Student: The target is uroporphyrinogen-III C-methyltransferase from Prolixibacteraceae: MQNNHLISIVGAGPGDPELLTIRALRRIEEANVILYDALHGDEILELAAPVCRKIYAGKHYQDGQHQTERQDNIHRQLKEFALAGNKVVRLKAGDPFIFGRGAEELEFCLSEGLQVEVVPGITAGLAAATCFHIPVTLRGVNSMALFYTGHKRDGGFDDIEVVASVLNTHAPVMVYMGLKSLAYLSDELRNRGVSPEIPLQIVSRVGHPDQQIFTTNLGEVAEFLTRNDPPMPSMIILGSHARKLG

The starting minibinder is: NSNIVNMTAEERQEYFEEVKDMIEDAYDYKKAEFEDEDADYIVLYEAEQELSFGRGRVQQALKIGKLIPERADELFDMLDDFEELIEEFEQ

The two are predicted to dock like this:
């Protein structure tokens, strides 16, 4: 029998169920199995049919020495449920291809000959901008925008000269980083000629009821963080025109 | 309160144990990933997303009566430990 399975790698967006795409919603509603690993709340999971199995991915059967094997266990479960003829939703935060492992999971499914699709989701950087009325592009101002991880590795930030160059074109950079390195990122960008007056928005917990925005600029962010403790996670939006409208 | 779910004490306890297990697994898994020499921002971003959704889950479960306050406090304490783990890696 050609089995009737489908694996849908679904972007769930930043948290708010109203920010699901219609396709994401339909796949969740049709699923026999939902496999998730971001501790997703009941609001999204309860959109599934009552009979749907909701499985926290990566759980091992009480062997703590296999903690680094979560991804392999996710791949194994995807294969096992698919070969059993299930409609499987692999639920991922944000968008599957933005700073996550969606590409690895897709490649695994393809290598095993499994039927698979990827459903777009709203990545946190876009949600932060839109939900707080910060335009990513403005006509006549910029023709590009950058998604960037702000992870400090090996004594520095990857591609920091490119990031500085992008900011100097008036294009915004959406930075997926924690706040502990943000002051250092500011110093590195300023050392490369980025204006200290460039607006910097910290958007906390986008997609959740307690989301909020903190406004500062590149030059003042270090002092701002000594007086404020924005909740984790935060999205950082940098740009000469990255201001909240209204 | 019209938004409170109908759950028995046994059902609340089972829900608590399920969420506790998930948080423990997430913590242990990320601790191991953070110790990997090849750890990068993807690992950090994933951990931040898990923490955020985990807090949201416990907050809502408490609000609608799936968790009693003492159990929710235990889970929040575990999530605070997870946040400390993330902050240590970032440093």
């Amino acid at each position: 029998m050609q089995n009737n399975h489908l694996i849908s790698i679904v972007g769930a967006g930043p948290g708010d169920p109203e920010l699901l795409t219609i396709r994401a919603l339909r796949r969740i509603e049709e699923a026999n199995v939902i496999l998730y690993d971001a501790l997703h709340g009941d609001e999204i999971l309860e959109l599934a049919a009552p009979v749907c199995r909701k499985i926290y991915a990566g759980k091992h059967y009480q062997d703590g020495q296999h903690q680094t094997e979560r991804q392999d266990n996710i791949h194994r479960q995807l294969k096992e449920f698919a070969l059993a003829g299930n409609k499987v939703v692999r639920l991922k935060a944000g968008d599957p291809f933005i700073f996550g492992r969606g590409a690895e999971e897709l490649e695994f499914c393809l290598s095993e000959g499994l039927q698979v699709e990827v459903v777009p989701g709203i990545t946190a950087g876009l949600a932060a901008a839109t939900c707080f009325h910060i335009p990513v592009t403005l006509r006549g101002v910029n023709s590009m925008a950058l998604f960037y991880t702000g992870h400090k590795r090996d004594g520095g930030f990857d591609d920091i000269e490119v990031v500085a160059s992008v900011l100097n074109t008036h294009a915004p950079v959406m930075v997926y980083m924690g706040l502990k390195s943000l002051a250092y990122l500011s110093d590195e960008l300023r050392n490369r000629g980025v204006s200290p007056e460039i607006p910097l928005q910290i958007v906390s917990r986008v997609g959740h009821p307690d989301q909020q925005i903190f406004t500062t600029n590149l030059g003042e962010v270090a002092e701002f963080l000594t007086r404020n403790d924005p909740p984790m996670p935060s999205m950082i939006i940098l740009g000469s025109h990255a201001r909240k409208l209204g | 309160n019209s938004n409170i779910v109908n759950m028995t004490a046994e059902e609340r306890q089972e829900y608590f144990e399920e969420v506790k297990d998930m948080i423990e697994d997430a913590y242990d898994y990320k601790k191991a990933e953070f110790e990997d020499e090849d750890a990068d921002y993807i690992v950090l971003y994933e951990a931040e997303q898990e923490l955020s959704f985990g807090r949201g889950r416990v907050q809502q479960a408490l609000k609608i009566g799936k968790l009693i306050p003492e159990r929710a406090d235990e889970l929040f304490d575990m999530l605070d430990d997870f946040e400390e783990l993330i902050e240590e890696f970032e440093q």

Tutor: All structures and binding outcomes here are computer predictions, not measurements.

Student: Binder Asp25 grazes target Tyr56 and Lys59, and Ile42 rests against target Arg101. Do p.Asp25Glu and p.Ile42Lys make a better or worse binder?

Tutor: A worse one, as predicted. Glu25 hydrogen-bonds to the target's Lys59 backbone, but Lys42 loses the Arg101 contact, perhaps through charge repulsion. Neither swap is kept.

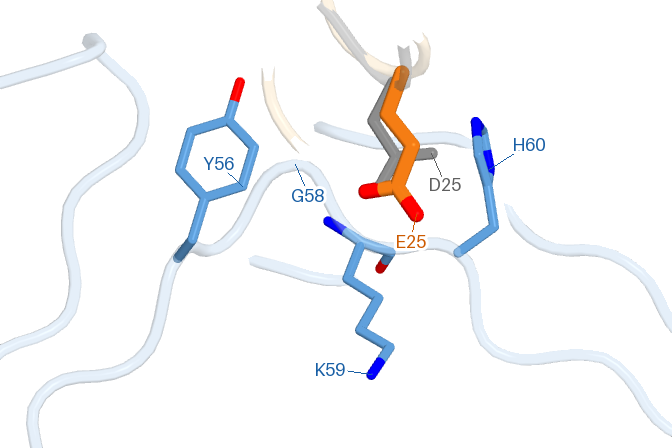
p.Asp25Glu near target Tyr56 and Lys59, with the old side chain gray, the new orange and target residues blue. Throughout, dashed lines are the polar contacts of just the one model drawn; a bond that most other predictions lack is treated as absent in the text.

Student: Gln49 touches target Ala93, while Phe53 nestles among target Pro14, Gly15, Ala38, Leu39, His40 and Ala93. Would p.Gln49Leu with p.Phe53Ile outcompete the parent sequence?

Tutor: No, it is expected to lose. Leu49 keeps Ala93, but Ile53 holds only Leu39 and His40, probably underfilling the pocket.

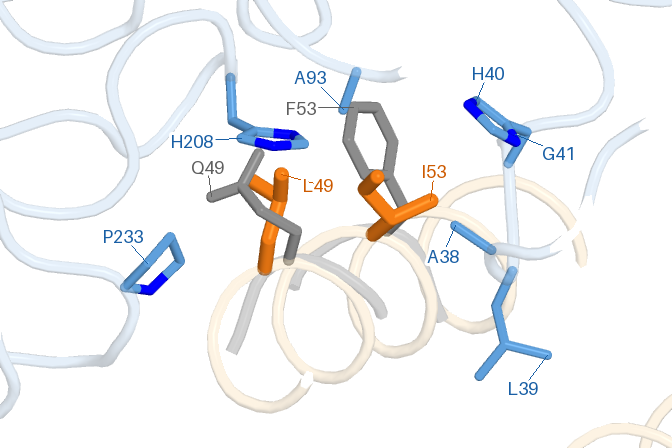
p.Phe53Ile and p.Gln49Leu with target Leu39, His40 and Ala93.

Student: Ile42 meets target Arg101, and loop residue Lys66 forms salt bridges with target Asp42 and Glu46. What's the outcome of p.Ile42Ala with p.Lys66Arg?

Tutor: A predicted improvement, so this becomes the parent sequence. Ala42 only brushes target Phe99 and Arg101, and Arg66 keeps both bridges. Arginine's broad charged tip may suit the paired acids, but either swap could be responsible.

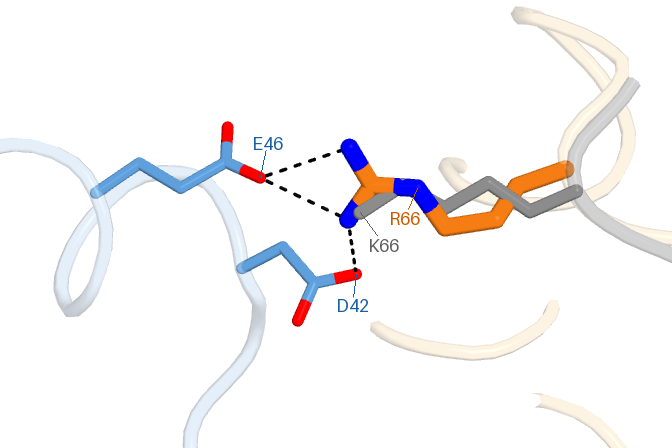
p.Lys66Arg beside target Asp42 and Glu46.

Student: Glu48 skims target Met177 and Met232, and Arg66 bridges those acids. Would p.Glu48Arg with p.Arg66Tyr mature affinity?

Tutor: No, modelled affinity erodes. Arg48 leans on Met232, while Tyr66 offers just a hydrogen bond to target Glu46. Losing the charge pairing is a likely cost.

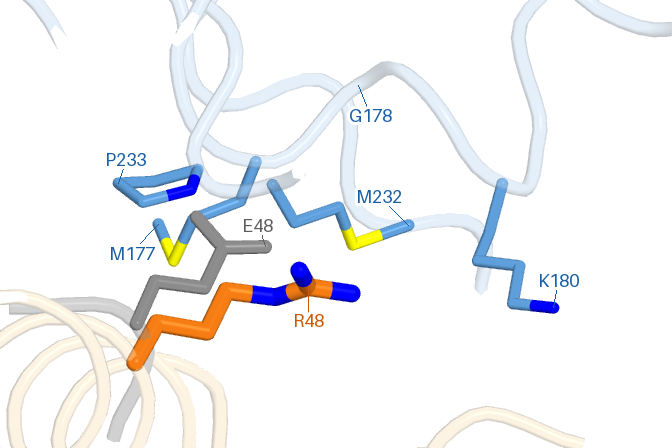
p.Glu48Arg near target Met177 and Met232.

Student: Tyr45, in the second helix, lies against target Phe99, Gly100 and Tyr176. Is the binder better or worse with p.Tyr45Phe?

Tutor: Worse, by prediction. Phenylalanine keeps the same neighbours, so the contacts don't explain why the hydroxyl matters.

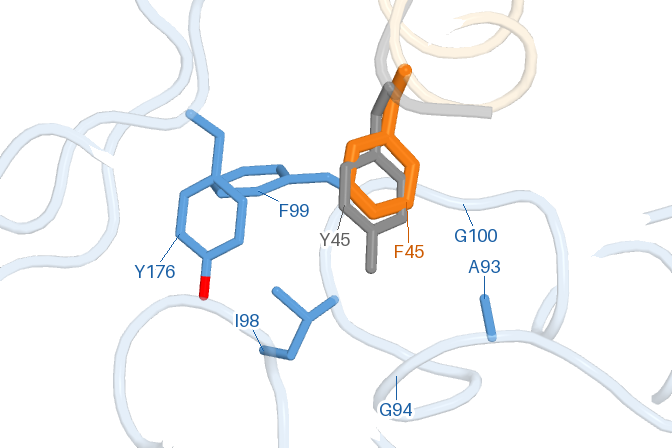
p.Tyr45Phe among target Phe99, Gly100 and Tyr176.

Student: Arg57 hydrogen-bonds to the target's His40 backbone and forms a salt bridge with its Asp42. Would p.Arg57Gln, together with p.Tyr45Phe, beat the parent sequence?

Tutor: No, it is predicted to lose heavily. Gln57 hydrogen-bonds to Asp42 but gives up the bridge and the backbone bond. The drop exceeds that of p.Tyr45Phe alone, suggesting that Arg57 matters.

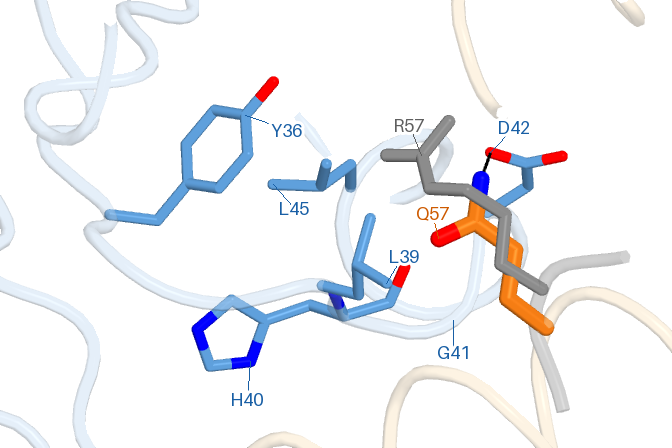
p.Arg57Gln beside target His40, Gly41 and Asp42.

Student: Back to Arg66, paired with target Asp42 and Glu46. What comes of p.Arg66Ile alone?

Tutor: A large reduction in predicted binding. Ile66 makes no lasting target contact, presumably because a short hydrocarbon offers this acidic patch nothing.

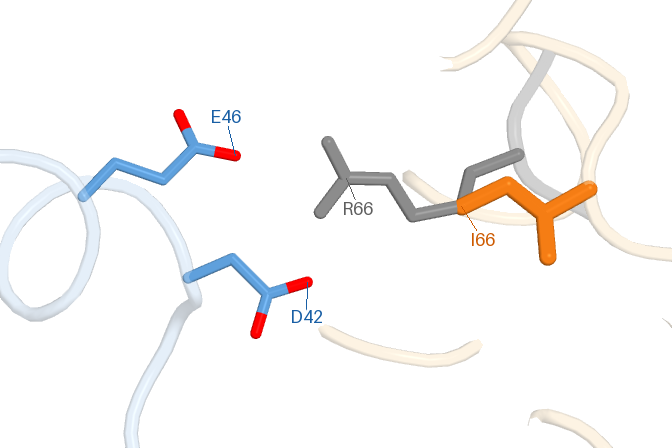
p.Arg66Ile with target Asp42 and Glu46.

Student: Loop residue Asp36 hydrogen-bonds to target Gln67, and Tyr41 sits against target Phe99, Thr149 and His151. Are p.Asp36Leu and p.Tyr41Ser affinity-maturing together?

Tutor: No, computed affinity falls. Leu36 touches Gln67 without the bond. Ser41 gains hydrogen bonds with Thr149 and His151 but misses Phe99, and these may not repay the lost ring.

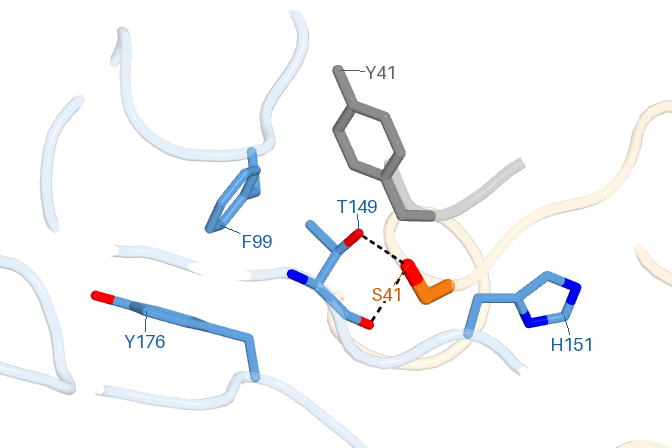
p.Tyr41Ser near target Phe99, Thr149 and His151.

Student: Phe53 occupies the pocket by target Pro14 and Ala93, and Arg66 holds the acids. How would you assess p.Phe53Glu with p.Arg66Lys?

Tutor: As a far worse binder, in the model. Lys66 keeps both bridges, while Glu53 hardly engages the pocket. The likelier cause is a charge in largely nonpolar surroundings.

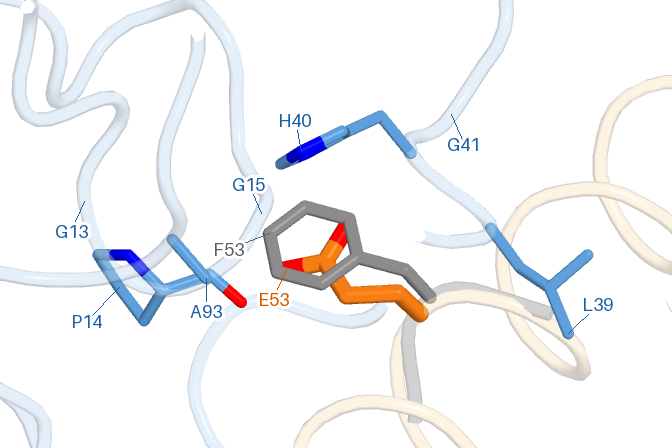
p.Phe53Glu near target Pro14, Leu39 and His40.

Student: With Phe53 in that same pocket, would p.Phe53Tyr outcompete the parent sequence?

Tutor: No, it is expected to trail badly. Tyr53 hydrogen-bonds to the target's Gly13 backbone but loses Pro14 and Ala38. The hydroxyl may push the ring out of its seat.

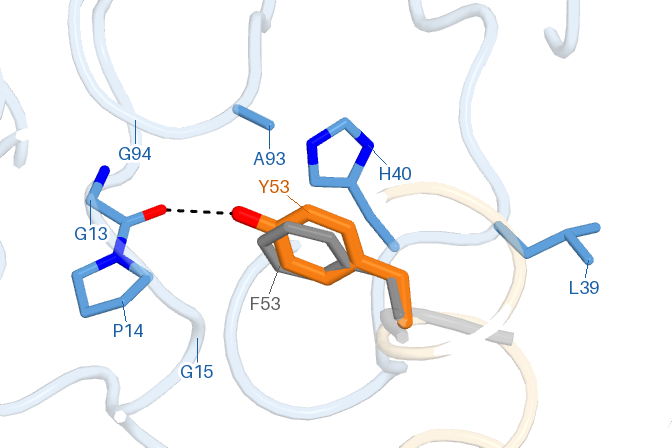
p.Phe53Tyr among target Gly13, Pro14, Gly15 and Ala93.

Student: Glu33 forms a salt bridge with target Arg101, and Tyr41 contacts target Phe99, Thr149 and His151. What's the outcome of p.Glu33Asp with p.Tyr41Phe?

Tutor: A steep predicted reduction. The shorter Asp33 loses the bridge, Phe41 makes only glancing contacts, and binder Glu46 also lets go of Arg101. Either swap could be to blame.

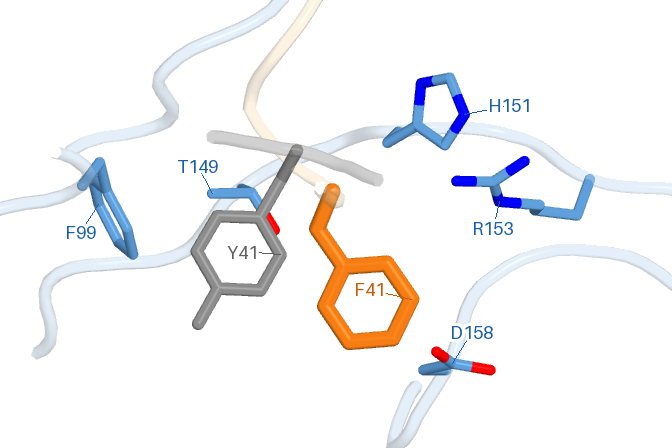
p.Tyr41Phe near target Phe99, Thr149 and His151.

Student: Ile23, in the first helix, just grazes target Leu39. Would p.Ile23Pro count as affinity-maturing?

Tutor: No, predicted affinity stays flat, and the swap is dropped. Pro23 grazes Leu39 too. Proline usually strains helices, but this position seems to contribute little to the interface.

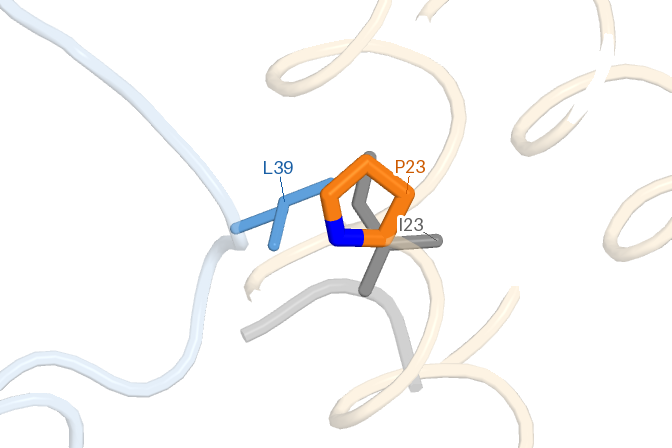
p.Ile23Pro beside target Leu39.

Student: Next door, Met22 rests on target Leu39 and Tyr56. Does p.Met22Lys give a better or worse binder?

Tutor: A better one, by prediction, and it becomes the parent sequence. Lys22 keeps both contacts and adds a hydrogen bond to target Tyr36. Its long stem probably stands in for methionine while its amine finds a polar partner.

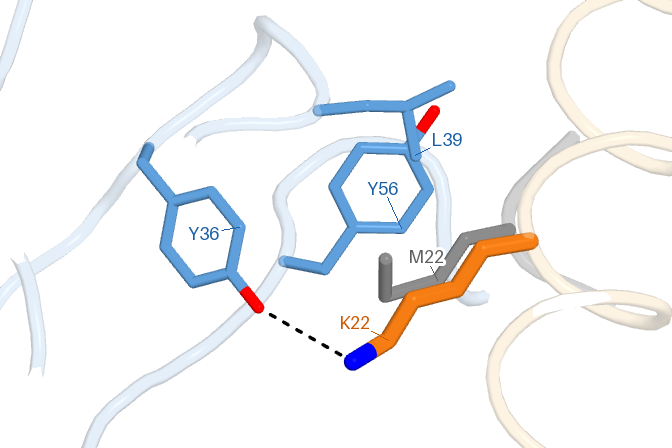
p.Met22Lys with target Tyr36, Leu39 and Tyr56.

Student: Glu90, in the third helix, touches target Lys180. Would p.Glu90Gln outcompete this parent sequence?

Tutor: Probably not, as they are predicted to be evenly matched, so Glu90 stays. Gln90 keeps Lys180 and hydrogen-bonds to the target's Met177 backbone. The negative charge appears dispensable.

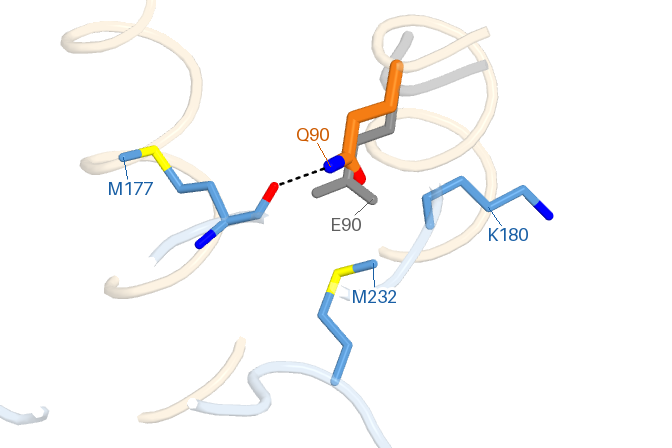
p.Glu90Gln near target Met177 and Lys180.

Student: Arg55 lies against target Arg205, positive beside positive. What does p.Arg55Lys do to binding?

Tutor: No meaningful shift is predicted, so Arg55 stays. Lys55 still leans on Arg205 and is still positive, which may be why little changes.

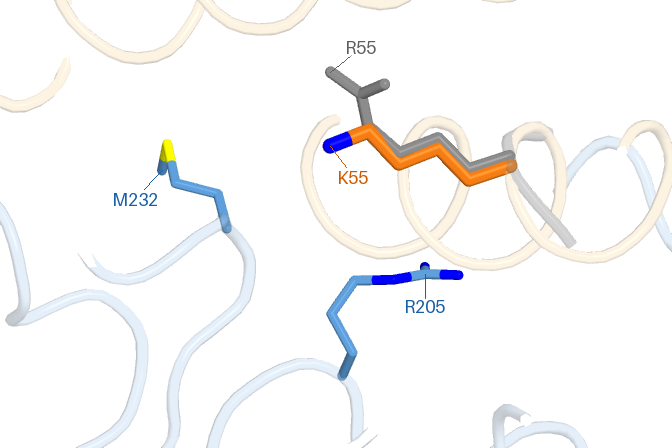
p.Arg55Lys near target Arg205 and Met232.

Student: Which design is best overall?

Tutor: The one carrying p.Met22Lys, p.Ile42Ala and p.Lys66Arg, predicted to bind far better than the start: NSNIVNMTAEERQEYFEEVKDKIEDAYDYKKAEFEDEDADYAVLYEAEQELSFGRGRVQQALKIGRLIPERADELFDMLDDFEELIEEFEQ

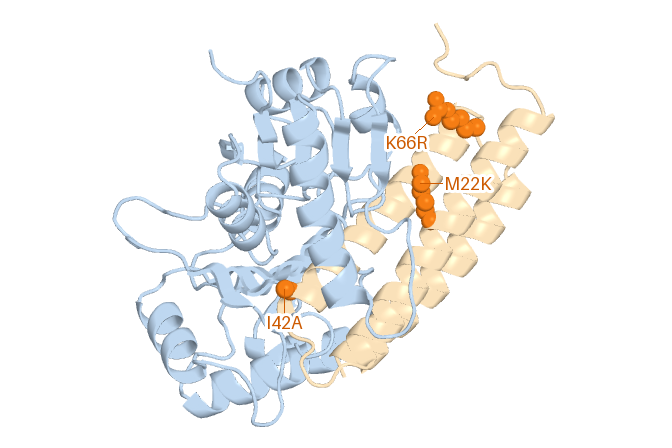
The final complex, with the target pale blue, the binder pale orange and the changed side chains as orange spheres.

Student: What does this target want from a binder?

Tutor: The predictions favor positive side chains at binder positions 57 and 66, arginine in the best design, facing target Asp42 and, for 66, Glu46. They favor phenylalanine at 53 for the pocket by target Pro14 and Ala93, tyrosine at 45 against target Phe99, and lysine at 22 reaching target Tyr36. Tyr41, Glu33 and a small residue at 42 also look suitable, though those positions changed only in paired swaps. Positions 23, 55 and 90 tolerate the swaps tried.

They disfavor neutral residues at 57 or 66, phenylalanine at 45, and a smaller, charged or hydroxyl-bearing side chain at 53. A new hydrogen bond looks most useful when the existing packing and salt bridges survive.